# Side-chain replacements in a minibinder against a SocA-like Panacea domain protein

The target was the antitoxin SocA-like Panacea domain-containing protein from Pseudomonadota.

Target sequence: MSSKSLAVAQYILDRCHEWHDGAVTPMQLIKLVYIAHGYMLGKNGEPLLDEPVEAWKYGPVVRSVYDVVRKYQSSPVEAVGGSQRWKSGFSEDEKDVMDDVADIYGDVDGIRLSAATHKPDTPWSRTWERNGQNSFISNDLIENFYSRILNQPTHSSL

Starting binder sequence: QLEDYSDPEVRERVSYRFRRLVENGEEPSESLVKRLKEVVEFEMVVGLDNDDLFDALIDYLEKQ

Predicted complex (target, then binder):
Amino acid sequence: MSSKSLAVAQYILDRCHEWHDGAVTPMQLIKLVYIAHGYMLGKNGEPLLDEPVEAWKYGPVVRSVYDVVRKYQSSPVEAVGGSQRWKSGFSEDEKDVMDDVADIYGDVDGIRLSAATHKPDTPWSRTWERNGQNSFISNDLIENFYSRILNQPTHSSL
Amino acid sequence: QLEDYSDPEVRERVSYRFRRLVENGEEPSESLVKRLKEVVEFEMVVGLDNDDLFDALIDYLEKQ
């Protein structure tokens, strides 16, 4: 159980509640945390998360976040339990990435986010095709994908 | 009268209504689409395998 992953999830949830009117579901929040990790790798070459991202049937999963928010099922997440155990805070680069992801993707529903991760040539699809269910999606694949996306001024797709 | 998505009959009624409307070329209501999203998210979170429903919902949401 990673307290950093839970703190990332809570930070993003708070920004979504602050900037968007819609509820945030477990599926949505899990995908937003993954995207933020991708942005941090792609933009700064550094991981946001300190645990591996897993390839599940419906897309990338951050296990600590899933374990805490699965109790909400398809209902709105109210809080990410255990997030306050992370005492180190976030760097300015980490906050900038999490703010951007919450702003850009925070009102995109979890089904659409999941579908986007299944498109060809994504880190999930390459991992899933090679290794199947419950494999780890390497940070190298994630970084290569998001660095390409973030350096394309007219074709951001996630 | 709360919805209990752990009951497979509840999920099947929602998915069947959606599939019949799409097969007949009819537009599902916003409330049915909302319930369908809730069913699909429930199945994803608890680990139920329902690729056909997920794919059908995505196809609907992406159409013009």

All structures, and the effect of every replacement, were computed predictions rather than measurements.

## Step 1: Y5L

Binder loop residue Y5 only grazed target S74. Replacing it with leucine was predicted to leave binding about the same, so the starting design remained the parent, the best design so far. Leucine was equally peripheral, which probably explains why the ring was dispensable.

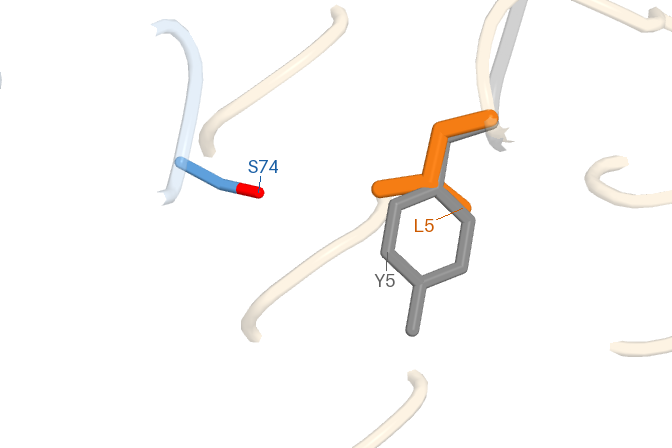
Y5L beside target S74, with the old side chain in gray, the new one in orange and the target in blue. Here and below, any dashes link polar atoms that lie close in one sampled model; the text follows the consensus of the predictions, so the two can differ.

## Step 2: E41R

E41, in the binder's second helix, hydrogen-bonded to target T25 and also touched S74 and I111. The calculation was indifferent to arginine, and E41 was retained. Arginine kept the same neighbors but traded the hydrogen bond for a salt bridge with target D109, so gain and loss may have canceled.

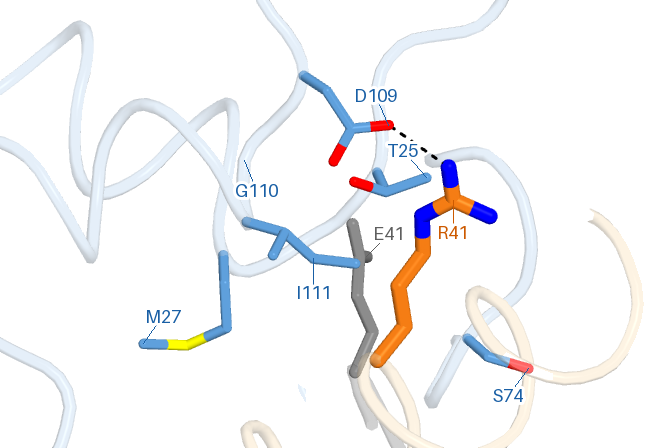
E41R among target T25, S74, D109 and I111.

## Step 3: F42Y

The next binder residue, F42, rested against target Q73. Adding a hydroxyl was expected neither to help nor to hurt, and the parent stood. Tyrosine met Q73 without forming a hydrogen bond, suggesting that the ring common to both residues supplied the contact.

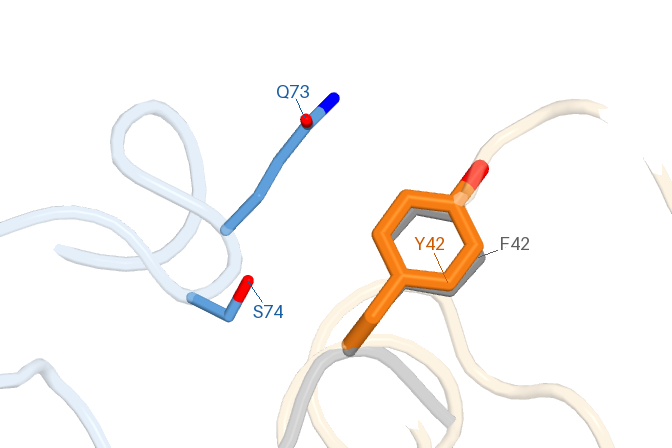
F42Y near target Q73 and S74.

## Step 4: V45Y

Binder V45, also in helix 2, lay against target R70 and Q73 and made a backbone hydrogen bond to Y66. Tyrosine was predicted to weaken binding and was dropped. The variant could not be placed reliably on the target; a large ring may not fit where the binder's backbone approaches so closely.

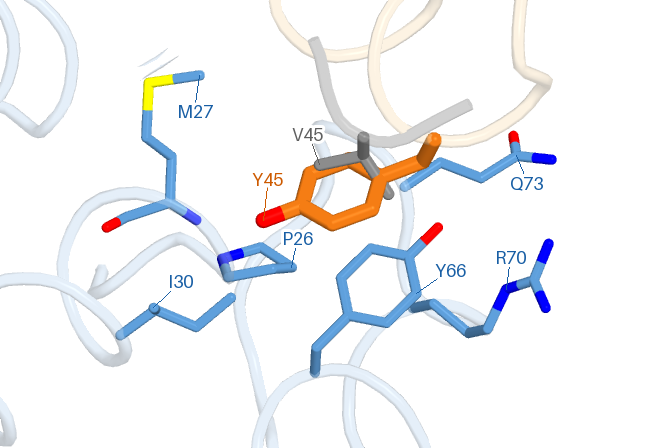
V45Y with target Y66, R70 and Q73.

## Step 5: M44W

From binder helix 2, M44 contacted target M27, Y58 and I111. The tryptophan variant was predicted to bind more tightly and became the parent.

W44 kept target M27 and Y58, gave up I111 and reached I30 and Y66, while binder L48 lost its backbone hydrogen bond to Y58. The indole may have suited this nonpolar, aromatic patch better than flexible methionine did, although the comparison did not separate shape from size.

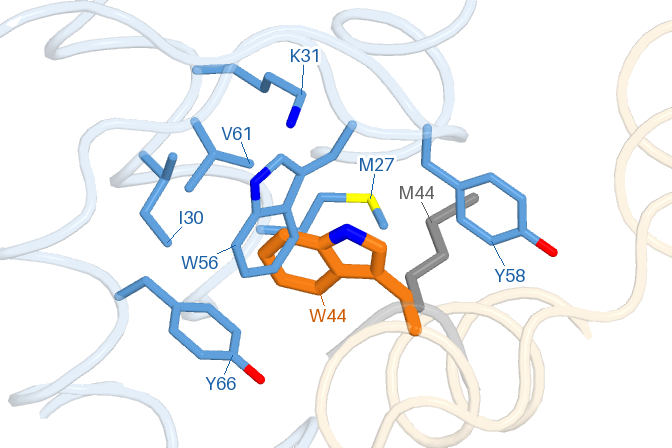
M44W among target M27, I30, Y58 and Y66.

## Step 6: F54Y

In the parent, F54 of binder helix 3 touched target Y58, S114 and H118. Tyrosine was predicted to strengthen binding greatly and was carried forward.

The ring stayed against Y58 and H118, and hydrogen bonds formed to S114 and H118. Binder W44 also gained contact with target W56. The likely explanation is that this site pairs an aromatic surface with polar groups: phenylalanine could use the surface, whereas tyrosine could use both.

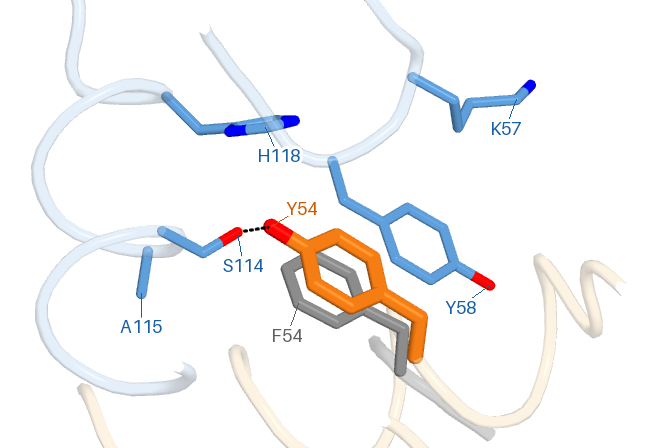
F54Y with target Y58, S114 and H118.

## Step 7: V40A+F42W

On binder helix 2, V40 touched target I111 and F42 touched target Q73. The pair of replacements left predicted binding essentially unchanged and was not kept.

Alanine scarcely reached I111, while tryptophan added a hydrogen bond to Q73. Among other shifts, binder Y54 lost its hydrogen bond to target H118. The replacements may have offset each other, or each may have mattered little.

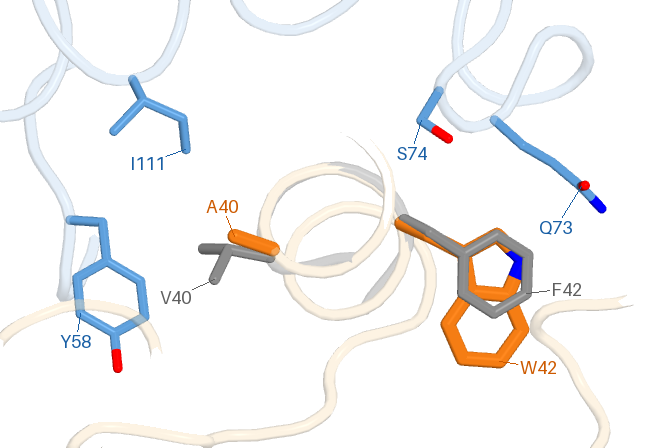
V40A+F42W with target Y58, Q73, S74 and I111.

## Step 8: V46E

Binder V46, in helix 2, made only glancing contact with target R70 and Q73. Glutamate was strongly disfavored by the calculation, so valine stayed. No dependable bound arrangement emerged, and valine's sparse contacts do not explain so large a penalty. The cost of partly burying a charge is one possibility.

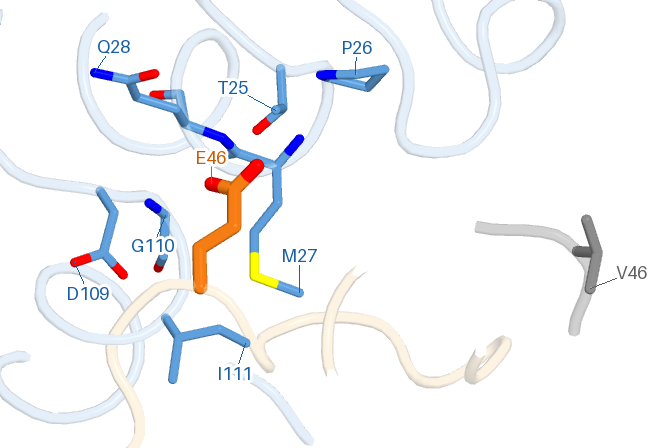
V46E overlaid on the parent's pose, with target residues including T25, M27, D109 and I111.

## Step 9: V40F

This step enlarged binder V40, which sat against target I111. The variant was predicted to bind much more weakly and was discarded. Its position on the target was uncertain. Since alanine had been tolerated alongside F42W, crowding by the rigid ring seems a plausible cause.

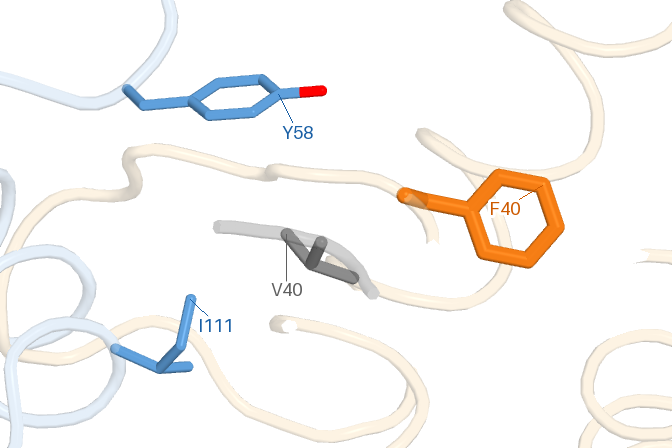
V40F superimposed on the parent's pose, with target Y58 and I111.

## Step 10: D49Q+I58V

Binder D49, in the loop between helices 2 and 3, brushed target Y58, while binder I58 in helix 3 contacted target A115. The calculation favored the double replacement, which became the parent.

Q49 only skimmed target K57 and Y58, and V58 still met A115. Elsewhere, binder D51 gained a hydrogen bond to target Y58 as binder N50 lost one. Binder E38 gained a backbone hydrogen bond to target S74, and binder Y54 lost its bond to H118. The interface may have settled slightly differently, but neither replacement can be credited alone.

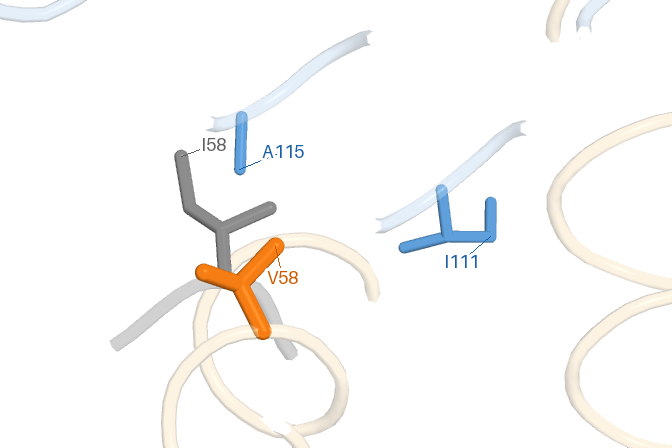
I58V beside target I111 and A115.

## Step 11: E38N+Q49P

Binder E38, in helix 2, made a backbone hydrogen bond to target S74, and Q49 lay at the fringe of target K57 and Y58. The calculation showed no clear preference, leaving the parent in place. Asparagine added a side-chain hydrogen bond to S74, and proline leaned on Y58. Such additions may bring little when they displace water or constrain a loop.

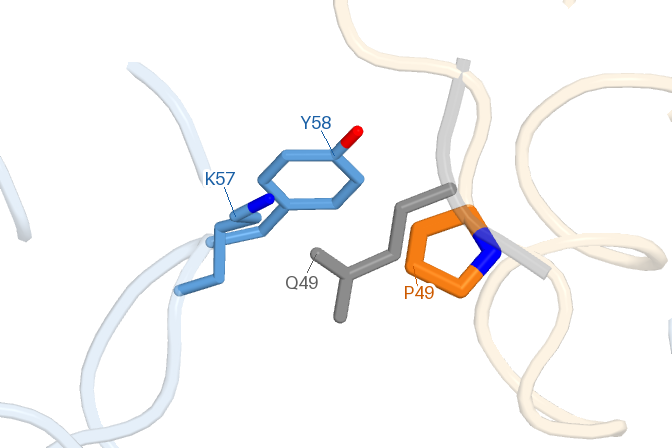
Q49P near target K57 and Y58.

## Step 12: L61N

Near the end of binder helix 3, L61 contacted target I111 and R112. Asparagine was expected to hurt binding and was not adopted. It retained R112 but lost I111, as did binder K37. A polar amide was probably a poorer cover than leucine for this hydrophobic target side chain.

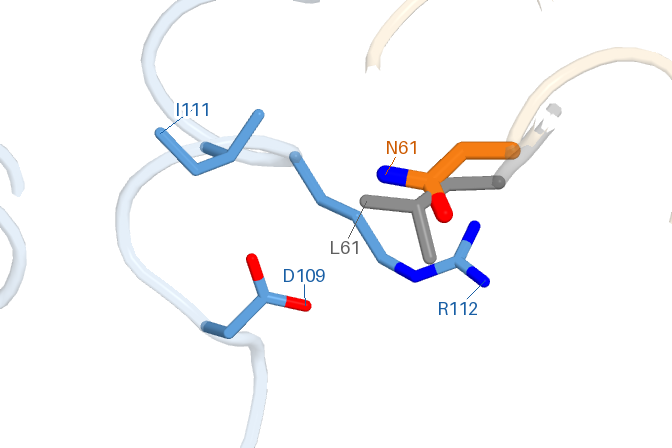
L61N with target D109, I111 and R112.

## Step 13: Q49T

Binder loop residue Q49 had only marginal contact with target K57 and Y58. Threonine was predicted to weaken binding, and glutamine remained.

T49 made no persistent target contact. Binder D51 lost its hydrogen bond to target Y58, and binder E62 lost a salt bridge with target K119, although other contacts returned. Threonine branches next to the backbone and may have acted indirectly by reshaping the loop.

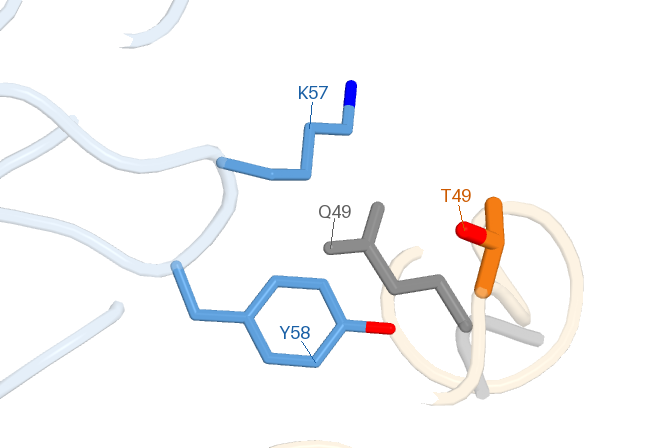
Q49T with target K57 and Y58.

## Step 14: Q49F+D51L

Binder Q49 lightly touched target K57 and Y58, whereas D51, early in helix 3, formed a salt bridge with the former and a hydrogen bond with the latter. Making both positions hydrophobic was expected to hurt binding severely, and the parent was kept.

Both new side chains lay against K57 and Y58, but the polar bonds were gone, and binder W44 lost target W56. Removal of the carboxylate is a plausible cause, though its effect was not separated from that of Q49F.

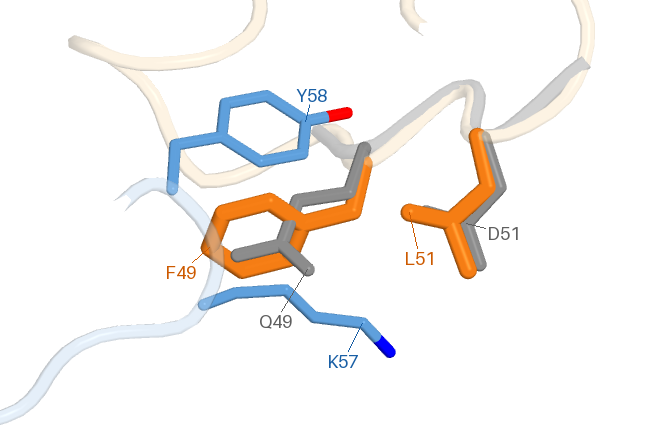
Q49F+D51L beside target K57 and Y58.

## Step 15: Q1L+E62V

The binder's N-terminal Q1 grazed target S74 and S75, while E62 in helix 3 paired with target K119. This variant was predicted to bind more weakly and was set aside.

Neither new residue held a steady target contact, and the salt bridge to target K57 passed from binder D51 to D55. Losing the K119 charge pair may have mattered, but a contribution from Q1L cannot be excluded.

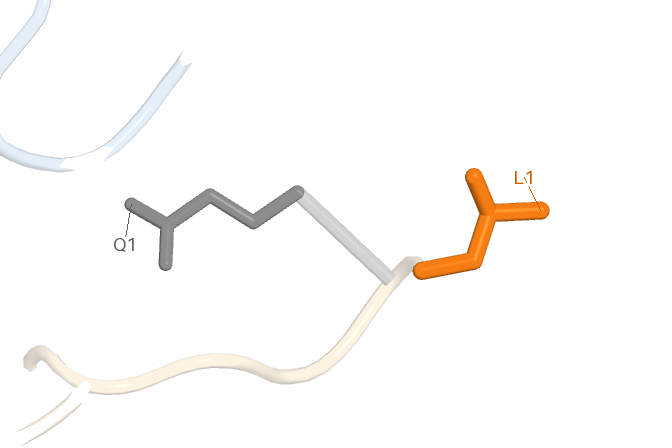
Q1L with the parent overlaid on the new pose and no target residue near enough to draw.

## Step 16: Q1T+W44L

Binder Q1 was loosely associated with target S74 and S75, while W44 spread across target M27, I30, W56, Y58 and V61. Predicted binding was about the same after both replacements, so the parent did not change.

T1 had no lasting contact, and L44 touched only M27 and Y58. However, binder E41 gained a hydrogen bond to the backbone of target G110, and binder Q49 gained one to K57. These bonds may have compensated for the smaller nonpolar surface.

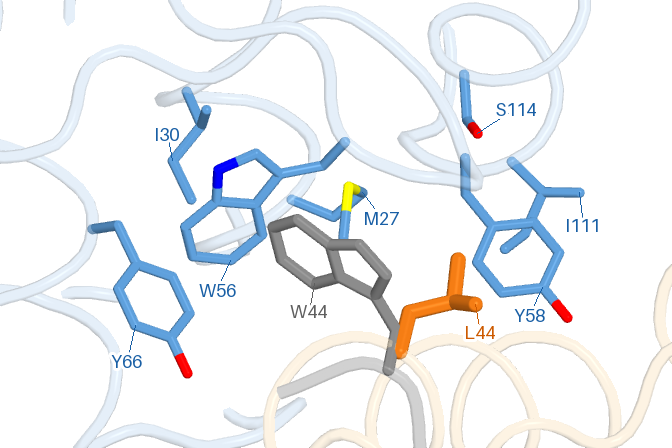
W44L among target M27, I30, W56 and Y58.

## Step 17: K37I+W44V

Binder K37, in helix 2, touched target I111 and formed a salt bridge with D109, but lay close to the target's positively charged R112. W44 covered the patch around target M27 and Y58. Together the replacements were predicted to strengthen binding, and both were kept.

I37 rested against D109, with both the salt bridge and the like-charge approach gone. V44 touched M27 and Y58, and binder E41 again bonded to the backbone of target G110. Relief of repulsion, a closer seating of helix 2, or both could explain the gain; neither replacement was tested alone.

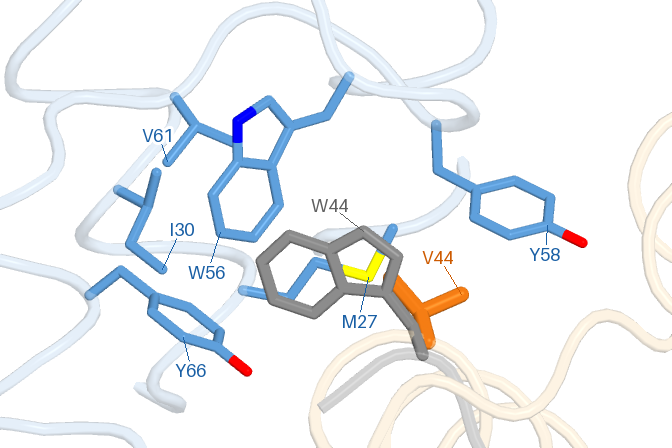
W44V with target M27, I30, W56, Y58 and V61.

## What the predictions favor

The best design came from step 17. It differed from the start by K37I+M44V+D49Q+F54Y+I58V and was predicted to bind far more tightly, with a confidently modelled interface.

Final binder sequence: QLEDYSDPEVRERVSYRFRRLVENGEEPSESLVKRLIEVVEFEVVVGLQNDDLYDALVDYLEKQ

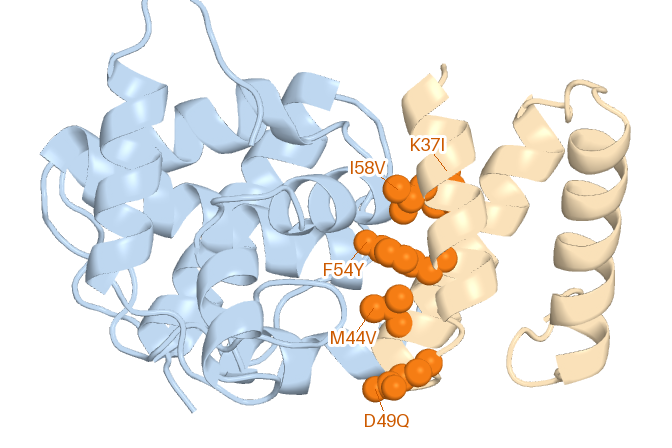
The final complex, with the target in pale blue, the binder in pale orange and side chains that differ from the start as orange spheres.

The clearest computed preference was for tyrosine at binder position 54, where the ring meets target Y58 and the hydroxyl can reach S114 and H118. Position 44 suited a hydrophobic residue against target M27 and Y58, but it need not be large: tryptophan outranked methionine, and valine served well alongside I37. Binder V40, L57 and L61 supplied aliphatic cover for target I111, as V58 did for A115.

Around this core, the favored design kept polar partners: binder E41 for target T25 and G110, D51 for K57 and Y58, and E62 for K119. Support for the last two acids came from paired replacements. Binder positions 5, 38, 41 and 42 tolerated the alternatives tried.

The predictions argue against aromatic bulk at binder positions 40 and 45, glutamate at 46, threonine at 49 and asparagine at 61. They also caution against exchanging the salt bridges to the target's lysines for hydrophobic side chains.